User: An aspartate on one strand of my target, a DUF469 domain-containing protein, sits within a cluster of hydrogen bonds from a nanobody binder.

Target: MATNRSRRLRKKLHIDEFQELGFSVAWRFPEGTSEEQIDQTVDAFINEVIEPNKLAFDGSGYLVWEGLICKQEIGKCTEEHQATVRSWLEGRGFEDVRISELFDVWWD

Starting binder: QLQLVESGGGLVQAGGSLRLSCTASGSASLMGWFRQGPGKEREFVAVISWGGIIIYYVDSVKGRFTISRDNAKNTLYLQMNSLKSEDTAVYYCAAKISFFSEKKYWGKGTRVTVSS

The predicted pose of the binder on its target:
């Protein structure tokens, strides 16, 4: 019967039952960008993208930035979140924006 | 290549506390604790990002365990309070050097035994 096979398949495919999905982001400032400009851009990223979408960002860098993005509350980041982050950074003129696949931060 | 060395395990009575440490040979973007109880699979306990802004716990330890890190010392901590017999396990430190790295590094573990 298909029911028993389907139950085993759902068990093996528990990927859809991830509780915390996040993603990584990386971008690069042009050579010569001042520390003040970097701080202002990162503050704007937090205030205009991260906080309004109820996300959290933990990143660091000087010219090259890398960080983790997750939901502030328990939940899953979405492809829409990835697109919003990419769109904002590209709108600021960053060309080498890297966004990871969604991954389960709890298991990894 | 990253080396991780745990310490701080031991025997403790239920209701007691222990603090685990994990010293890394270099910096890591993501660090966490996993544990494996007798006859059980390894399970996630807690994770912390470099800046300490992103922190998650498995439900069974929320309110009792606190993860933290000291990046100047490349050291990860787990403060375990109100210990229960089900917390008995080998606790493993884990780390990823970069948020984009697929490579996970593991320590050899430190044993925690909670007696009733």
């Amino acid at each position: 019967m298909a029911t028993n096979r389907s139950r085993r398949l759902r068990k093996k495919l528990h990927i859809d039952e991830f509780q915390e999905l996040g993603f990584s982001v990386a971008w690069r400032f042009p050579e010569g960008t001042s520390e003040e400009q970097i701080d202002q851009t990162v503050d704007a990223f937090i205030n205009e993208v991260i906080e309004p979408n109820k996300l959290a960002f933990d990143g660091s860098g000087y010219l090259v930035w890398e960080g983790l993005i997750c939901k502030q509350e328990i939940g899953k980041c979405t492809e829409e979140h990835q697109a919003t982050v990419r769109s904002w950074l590209e709108g600021r003129g960053f060309e080498d924006v890297r966004i990871s696949e969604l991954f389960d931060v709890w298991w990894d | 290549q990253l080396q991780l060395v745990e310490s701080g395990g031991g025997l403790v009575q239920a209701g007691g506390s222990l603090r685990l440490s994990c010293t890394a040979s270099g910096s890591a973007s993501l660090m966490g604790w996993f544990r494996q109880g007798p006859g059980k699979e390894r399970e996630f306990v807690a994770v912390i990002s470099w800046g300490g802004i992103i922190i998650y716990y498995v439900d069974s330890v929320k309110g009792r365990f606190t993860i933290s890190r000291d990046n100047a010392k490349n050291t990860l901590y787990l403060q375990m309070n109100s210990l229960k017999s089900e917390d008995t396990a080998v606790y493993y430190c884990a780390a990823k050097i970069s948020f984009f790295s697929e490579k996970k590094y593991w320590g050899k573990g430190t044993r925690v035994t909670v007696s009733s």

How do they fit together?

Expert: Every structure and binding effect here is inferred by computation, not measured. That aspartate, target Asp58, hydrogen-bonds to binder Ser49 and the backbone of Gly51, Gly52 and Ile53. Binder Ile54, Phe99 and Phe100 lie against the target's strands, while Phe34 and Phe44 meet two tryptophans in a target loop. Numbering is sequential along each chain, and each binder variant is compared with its parent, the best design so far.

User: Does the Gly51Glu variant enhance binding?

Expert: No, it sharply reduces predicted binding. Gly51 offers its backbone to target Asp58, and the variant has no reliable pose. Repulsion between the two carboxylates is a plausible cause.

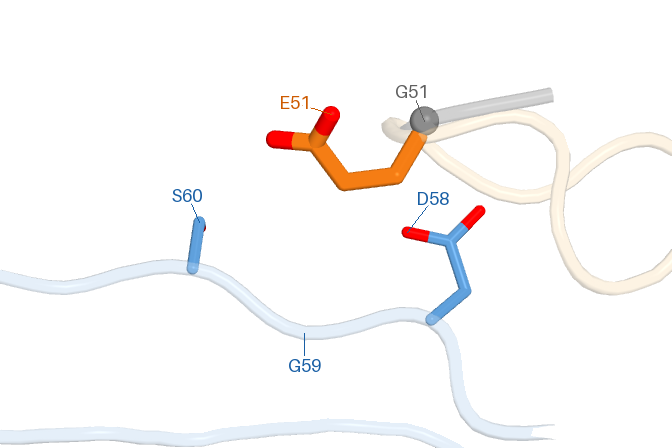
Gly51Glu laid onto the parent's pose, with the old residue gray, the new one orange, and target Asp58, Gly59 and Ser60 blue. Dashes in these pictures mark polar contacts in a single prediction; a bond that most other predictions lack is treated as absent in the text.

User: Does binding rise after Ile54Leu with Ser98Arg?

Expert: No, it is predicted to fall steeply. In the parent, Ile54 nestles against target Ala56, Asp58, Leu68 and Cys70, and Ser98 hydrogen-bonds to target Glu66. The variant cannot be placed with confidence. Either leucine's different branching or arginine's bulk could spoil the fit.

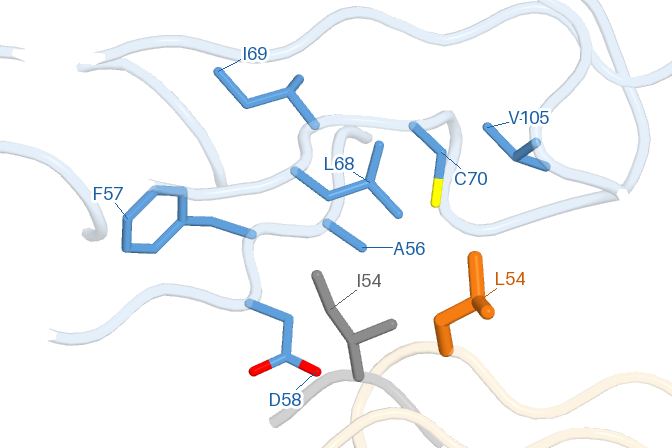
Ile54Leu beside target Ala56, Asp58, Leu68 and Cys70.

User: Would you keep or drop Ile54Tyr with Phe100His?

Expert: Drop it; modelled binding suffers badly. Phe100 covers target Ser24, Val25, Ala26, Glu66, Arg98, Ile99 and Ser100. The smaller, more polar histidine may cover them poorly, and tyrosine may crowd position 54, but the pose is too uncertain to tell.

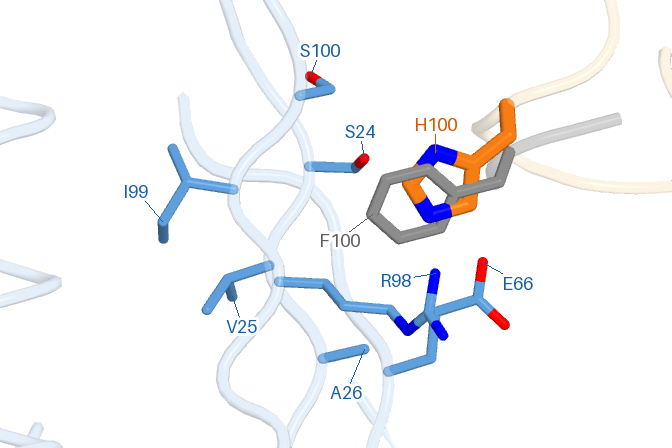
Phe100His with target Ser24, Ala26, Glu66 and Arg98.

User: Is Gly51Tyr with Phe100Tyr harmful or helpful?

Expert: Harmful, the prediction suggests. One substitution puts a large ring beside target Asp58, and the other adds a hydroxyl to a ring that is already well surrounded. With no dependable pose, the cause stays open.

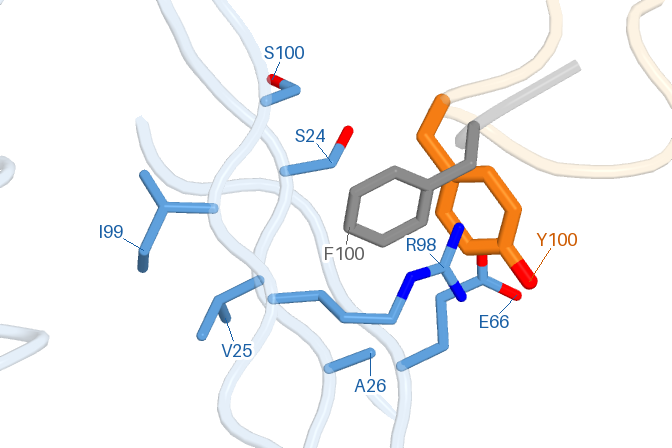
Phe100Tyr laid onto the parent's pose, near target Ser24, Glu66 and Ser100.

User: Is binding better after Leu30Val with Gly52Tyr, or not?

Expert: It is predicted to be worse. Leu30 only grazes target Leu68, while the Gly52 backbone bonds to target Asp58. Glycine may allow a turn that tyrosine resists, though the variant offers no trustworthy pose to check.

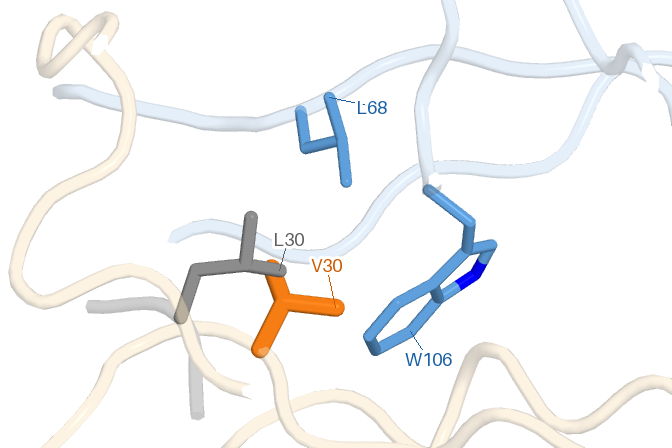
Leu30Val with target Leu68 and Trp106.

User: Does Phe100Asp with Lys104Pro enhance binding?

Expert: No, it greatly reduces computed binding. Aspartate replaces a broad ring with a short, negative side chain near target Glu66. Lys104 hardly reaches target Asp108, but proline could distort the binder's backbone there. The variant's placement is uncertain, so either may be responsible.

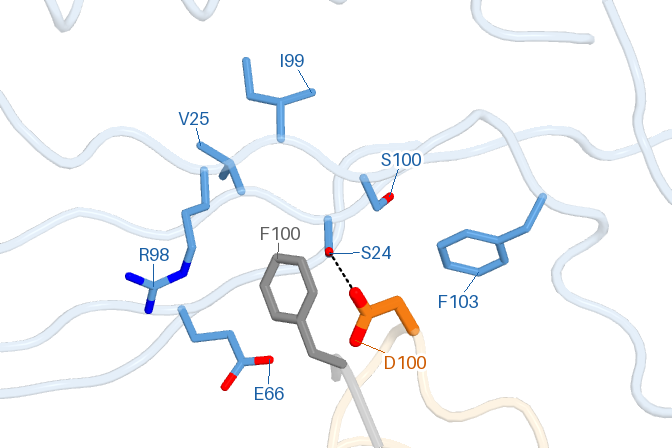
Phe100Asp with target Ser24, Glu66, Arg98 and Ser100.

User: Tell me whether binding rises after Ser49Arg.

Expert: No, predicted binding falls a long way. Ser49 tucks against target Asp58 and hydrogen-bonds to it. Arginine offers a complementary charge, yet no convincing pose emerges, perhaps because it is too long for the space serine occupies.

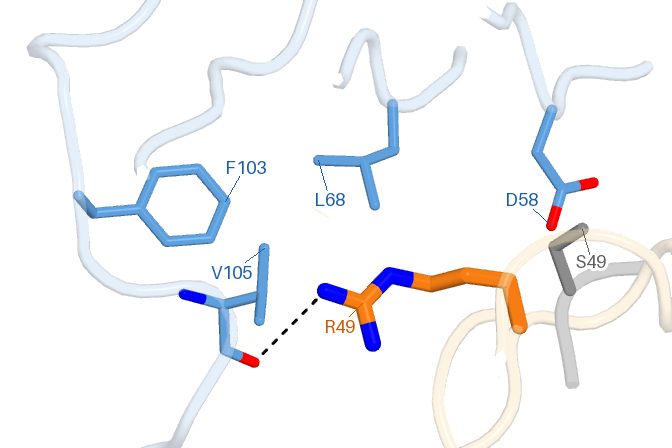
Ser49Arg among target Asp58, Leu68, Phe103 and Val105.

User: Would you keep the Gly51Leu variant or drop it?

Expert: Keep it; predicted binding improves, and this becomes the parent. Leu51 retains the backbone hydrogen bond to target Asp58 and also rests against that residue. It seems to add contact without glutamate's negative charge or tyrosine's large ring.

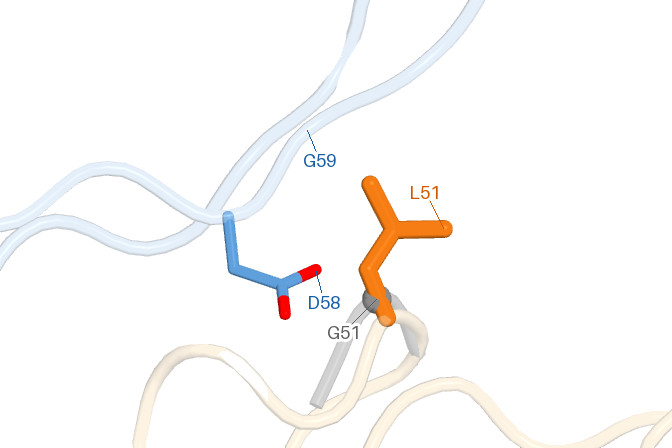
Gly51Leu beside target Asp58 and Gly59.

User: Is Trp50Ala with Leu51Gly harmful or helpful?

Expert: Harmful, going by the model. Returning to glycine preserves the backbone bond to target Asp58 but gives up leucine's packing. Trp50 brushes target Asp58 and Ser60, and alanine brushes only Asp58. Farther off, binder Phe99 loses its backbone bond to target Glu66. The two substitutions' shares cannot be separated.

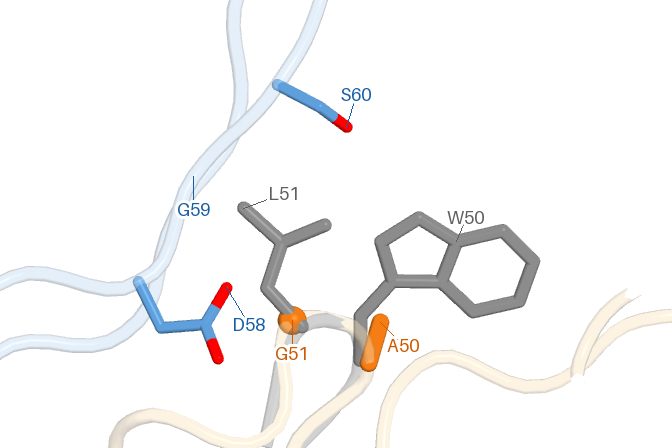
Leu51Gly and Trp50Ala with target Asp58, Gly59 and Ser60.

User: Is binding better after Ser29Ala with Phe99Tyr, or not?

Expert: Far better in the prediction, so both substitutions pass into the new parent. Like phenylalanine, Tyr99 lies on target Glu66, Gly67 and Leu68 and bonds through its backbone to Ser24 and Glu66. Its hydroxyl adds a hydrogen bond to target Asp58. Position 29 makes no lasting contact before or after, so the contacts suggest a role for tyrosine, though neither substitution is tested alone.

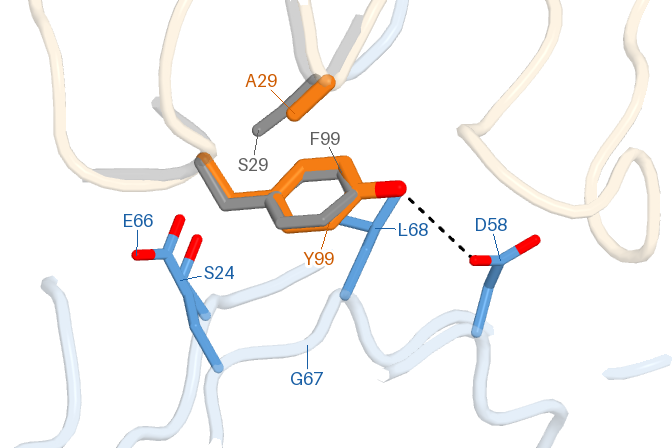
Phe99Tyr and Ser29Ala with target Ser24, Asp58, Glu66 and Leu68.

User: Does Tyr56Ala with Phe100Ile enhance binding?

Expert: No, it is expected to reduce binding severely. Tyr56 leans on target Glu20, Cys70, Val105 and Trp106, and alanine holds none of them. Ile100 reaches only target Ser24 and Ala26, a fraction of what the ring covers. The binder also shifts, and its Phe34 comes away from target Trp107.

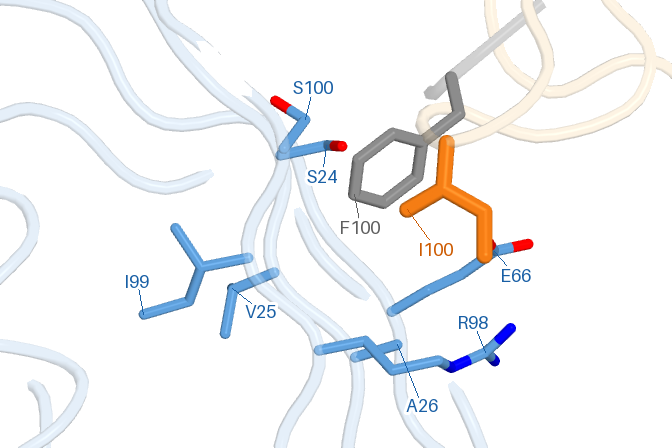
Phe100Ile with target Ser24, Ala26, Glu66 and Arg98.

User: Does binding rise after Val47Ile with Tyr99Ser?

Expert: No, modelled binding falls sharply. Ile47 settles against target Trp107, which valine only skims. Ser99 keeps the backbone bonds and adds a hydrogen bond to target Ser24, but it loses the ring's packing and the bond to target Asp58. Those losses probably outweigh the gains.

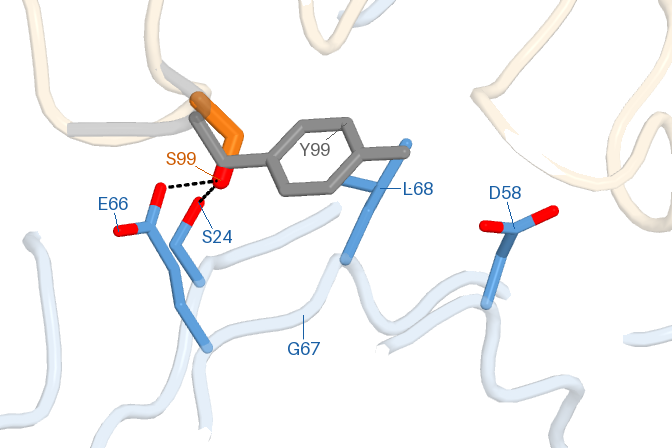
Tyr99Ser with target Ser24, Asp58, Glu66 and Leu68.

User: Keep or drop Tyr56Asn with Phe100Asn?

Expert: Drop it; computed binding suffers heavily. Asn56 has no stable contact, and the binder adopts a different pose, with Asn100 bonding to target Asp58 and the backbone of Gly59. These polar contacts apparently cannot replace the surface that two aromatic rings bury.

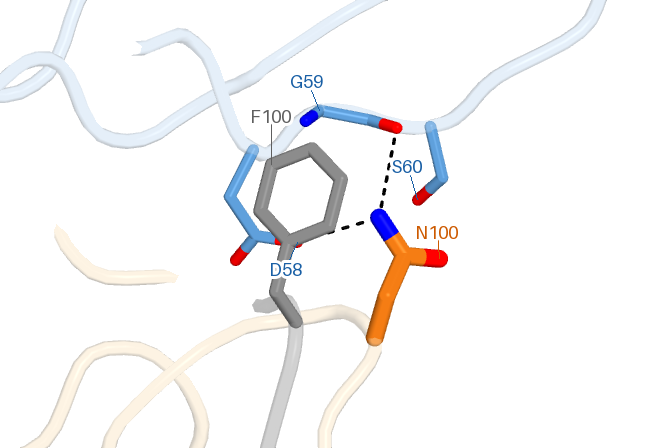
Phe100Asn, with the parent laid onto the new pose, near target Asp58, Gly59 and Ser60.

User: Is Val47Ala with Phe100Leu harmful or helpful?

Expert: Very harmful, by the prediction. Alanine loses valine's faint touch on target Val105 and Trp107. Leu100, like isoleucine, meets only target Ser24 and Ala26, which suggests that this patch needs a flat ring as well as hydrophobicity.

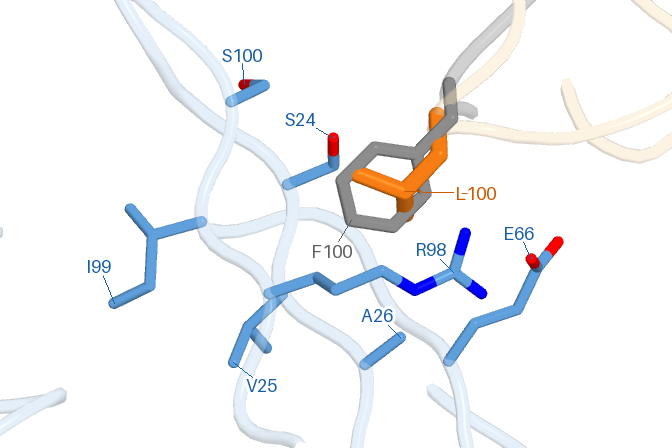
Phe100Leu with target Ser24, Val25, Ala26 and Arg98.

User: Is binding better after Leu51Arg with Phe100Tyr, or not?

Expert: It is predicted to be much worse. Arg51 preserves the contacts with target Asp58 and adds a bond to the backbone of target Gly59. Tyr100, however, rests only on target Ser100. Binder Ser98 loses its bond to target Glu66, and binder Tyr99 its bonds to target Ser24 and Asp58. The extra hydroxyl may unseat this loop, although arginine could contribute.

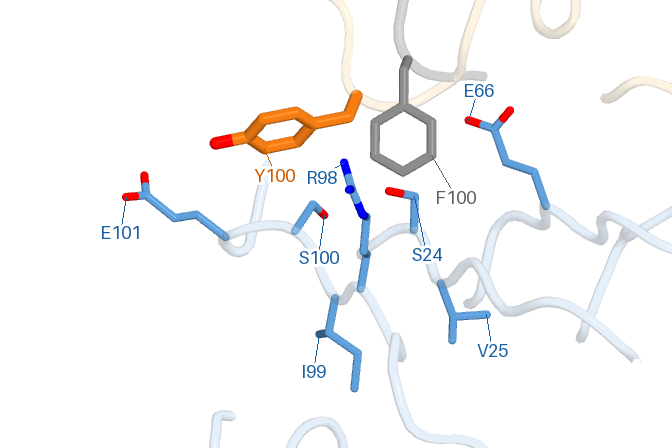
Phe100Tyr with target Ser24, Glu66, Arg98 and Ser100.

User: Does Tyr56Arg with Lys104Ile enhance binding?

Expert: Yes, it enhances predicted binding, and both substitutions stay. Arg56 gives up tyrosine's contacts with target Cys70, Val105 and Trp106, but forms a salt bridge with Glu20, lies against Ile74 and bonds to the backbone of Lys71. Ile104 sits against target Trp107, which lysine scarcely reaches. Charge pairing, nonpolar contact or both could explain the gain.

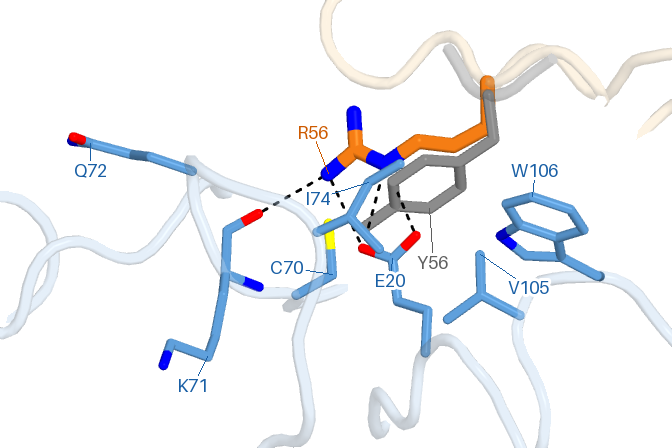
Tyr56Arg with target Glu20, Cys70, Lys71 and Ile74.

User: Which design is best overall?

Expert: The one carrying Ser29Ala, Gly51Leu, Tyr56Arg, Phe99Tyr and Lys104Ile. It is predicted to bind far better than the start, with a confidently modelled interface.

Final binder: QLQLVESGGGLVQAGGSLRLSCTASGSAALMGWFRQGPGKEREFVAVISWLGIIIRYVDSVKGRFTISRDNAKNTLYLQMNSLKSEDTAVYYCAAKISYFSEKIYWGKGTRVTVSS

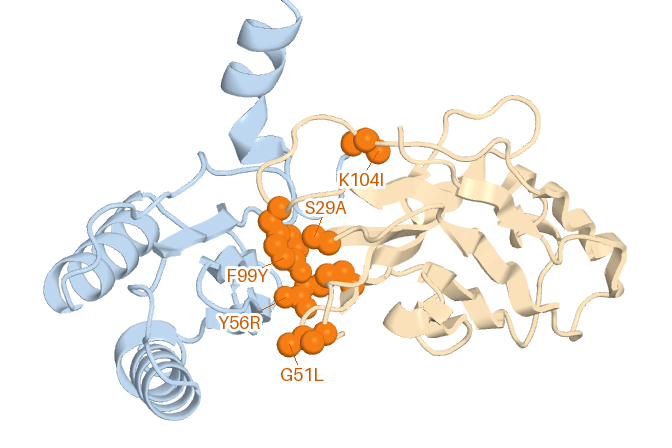
The final complex, with the target pale blue, the binder pale orange and the side chains that differ from the start as orange spheres.

User: What does this target want from a binder?

Expert: The predictions favor a binder loop that surrounds target Asp58 with hydrogen bonds, using a small Ser49 and the backbone of positions 51 to 53, with leucine at 51, glycine at 52 and isoleucine at 54. They favor Ser98 beside target Glu66, followed by two rings on the strands, Tyr99 and Phe100. Tyr99's packing and backbone bonds persist in the final model, though its bond to Asp58 does not. At the target's loops, they favor Arg56 opposite Glu20, and nonpolar side chains such as Phe34, Phe44 and Ile104 against Trp106 and Trp107.

They disfavor glutamate at 51 and arginine at 49. Every variant that replaces Phe100 or Ile54, or removes the ring at 99, also fares worse, although each carries a second substitution that may share the blame.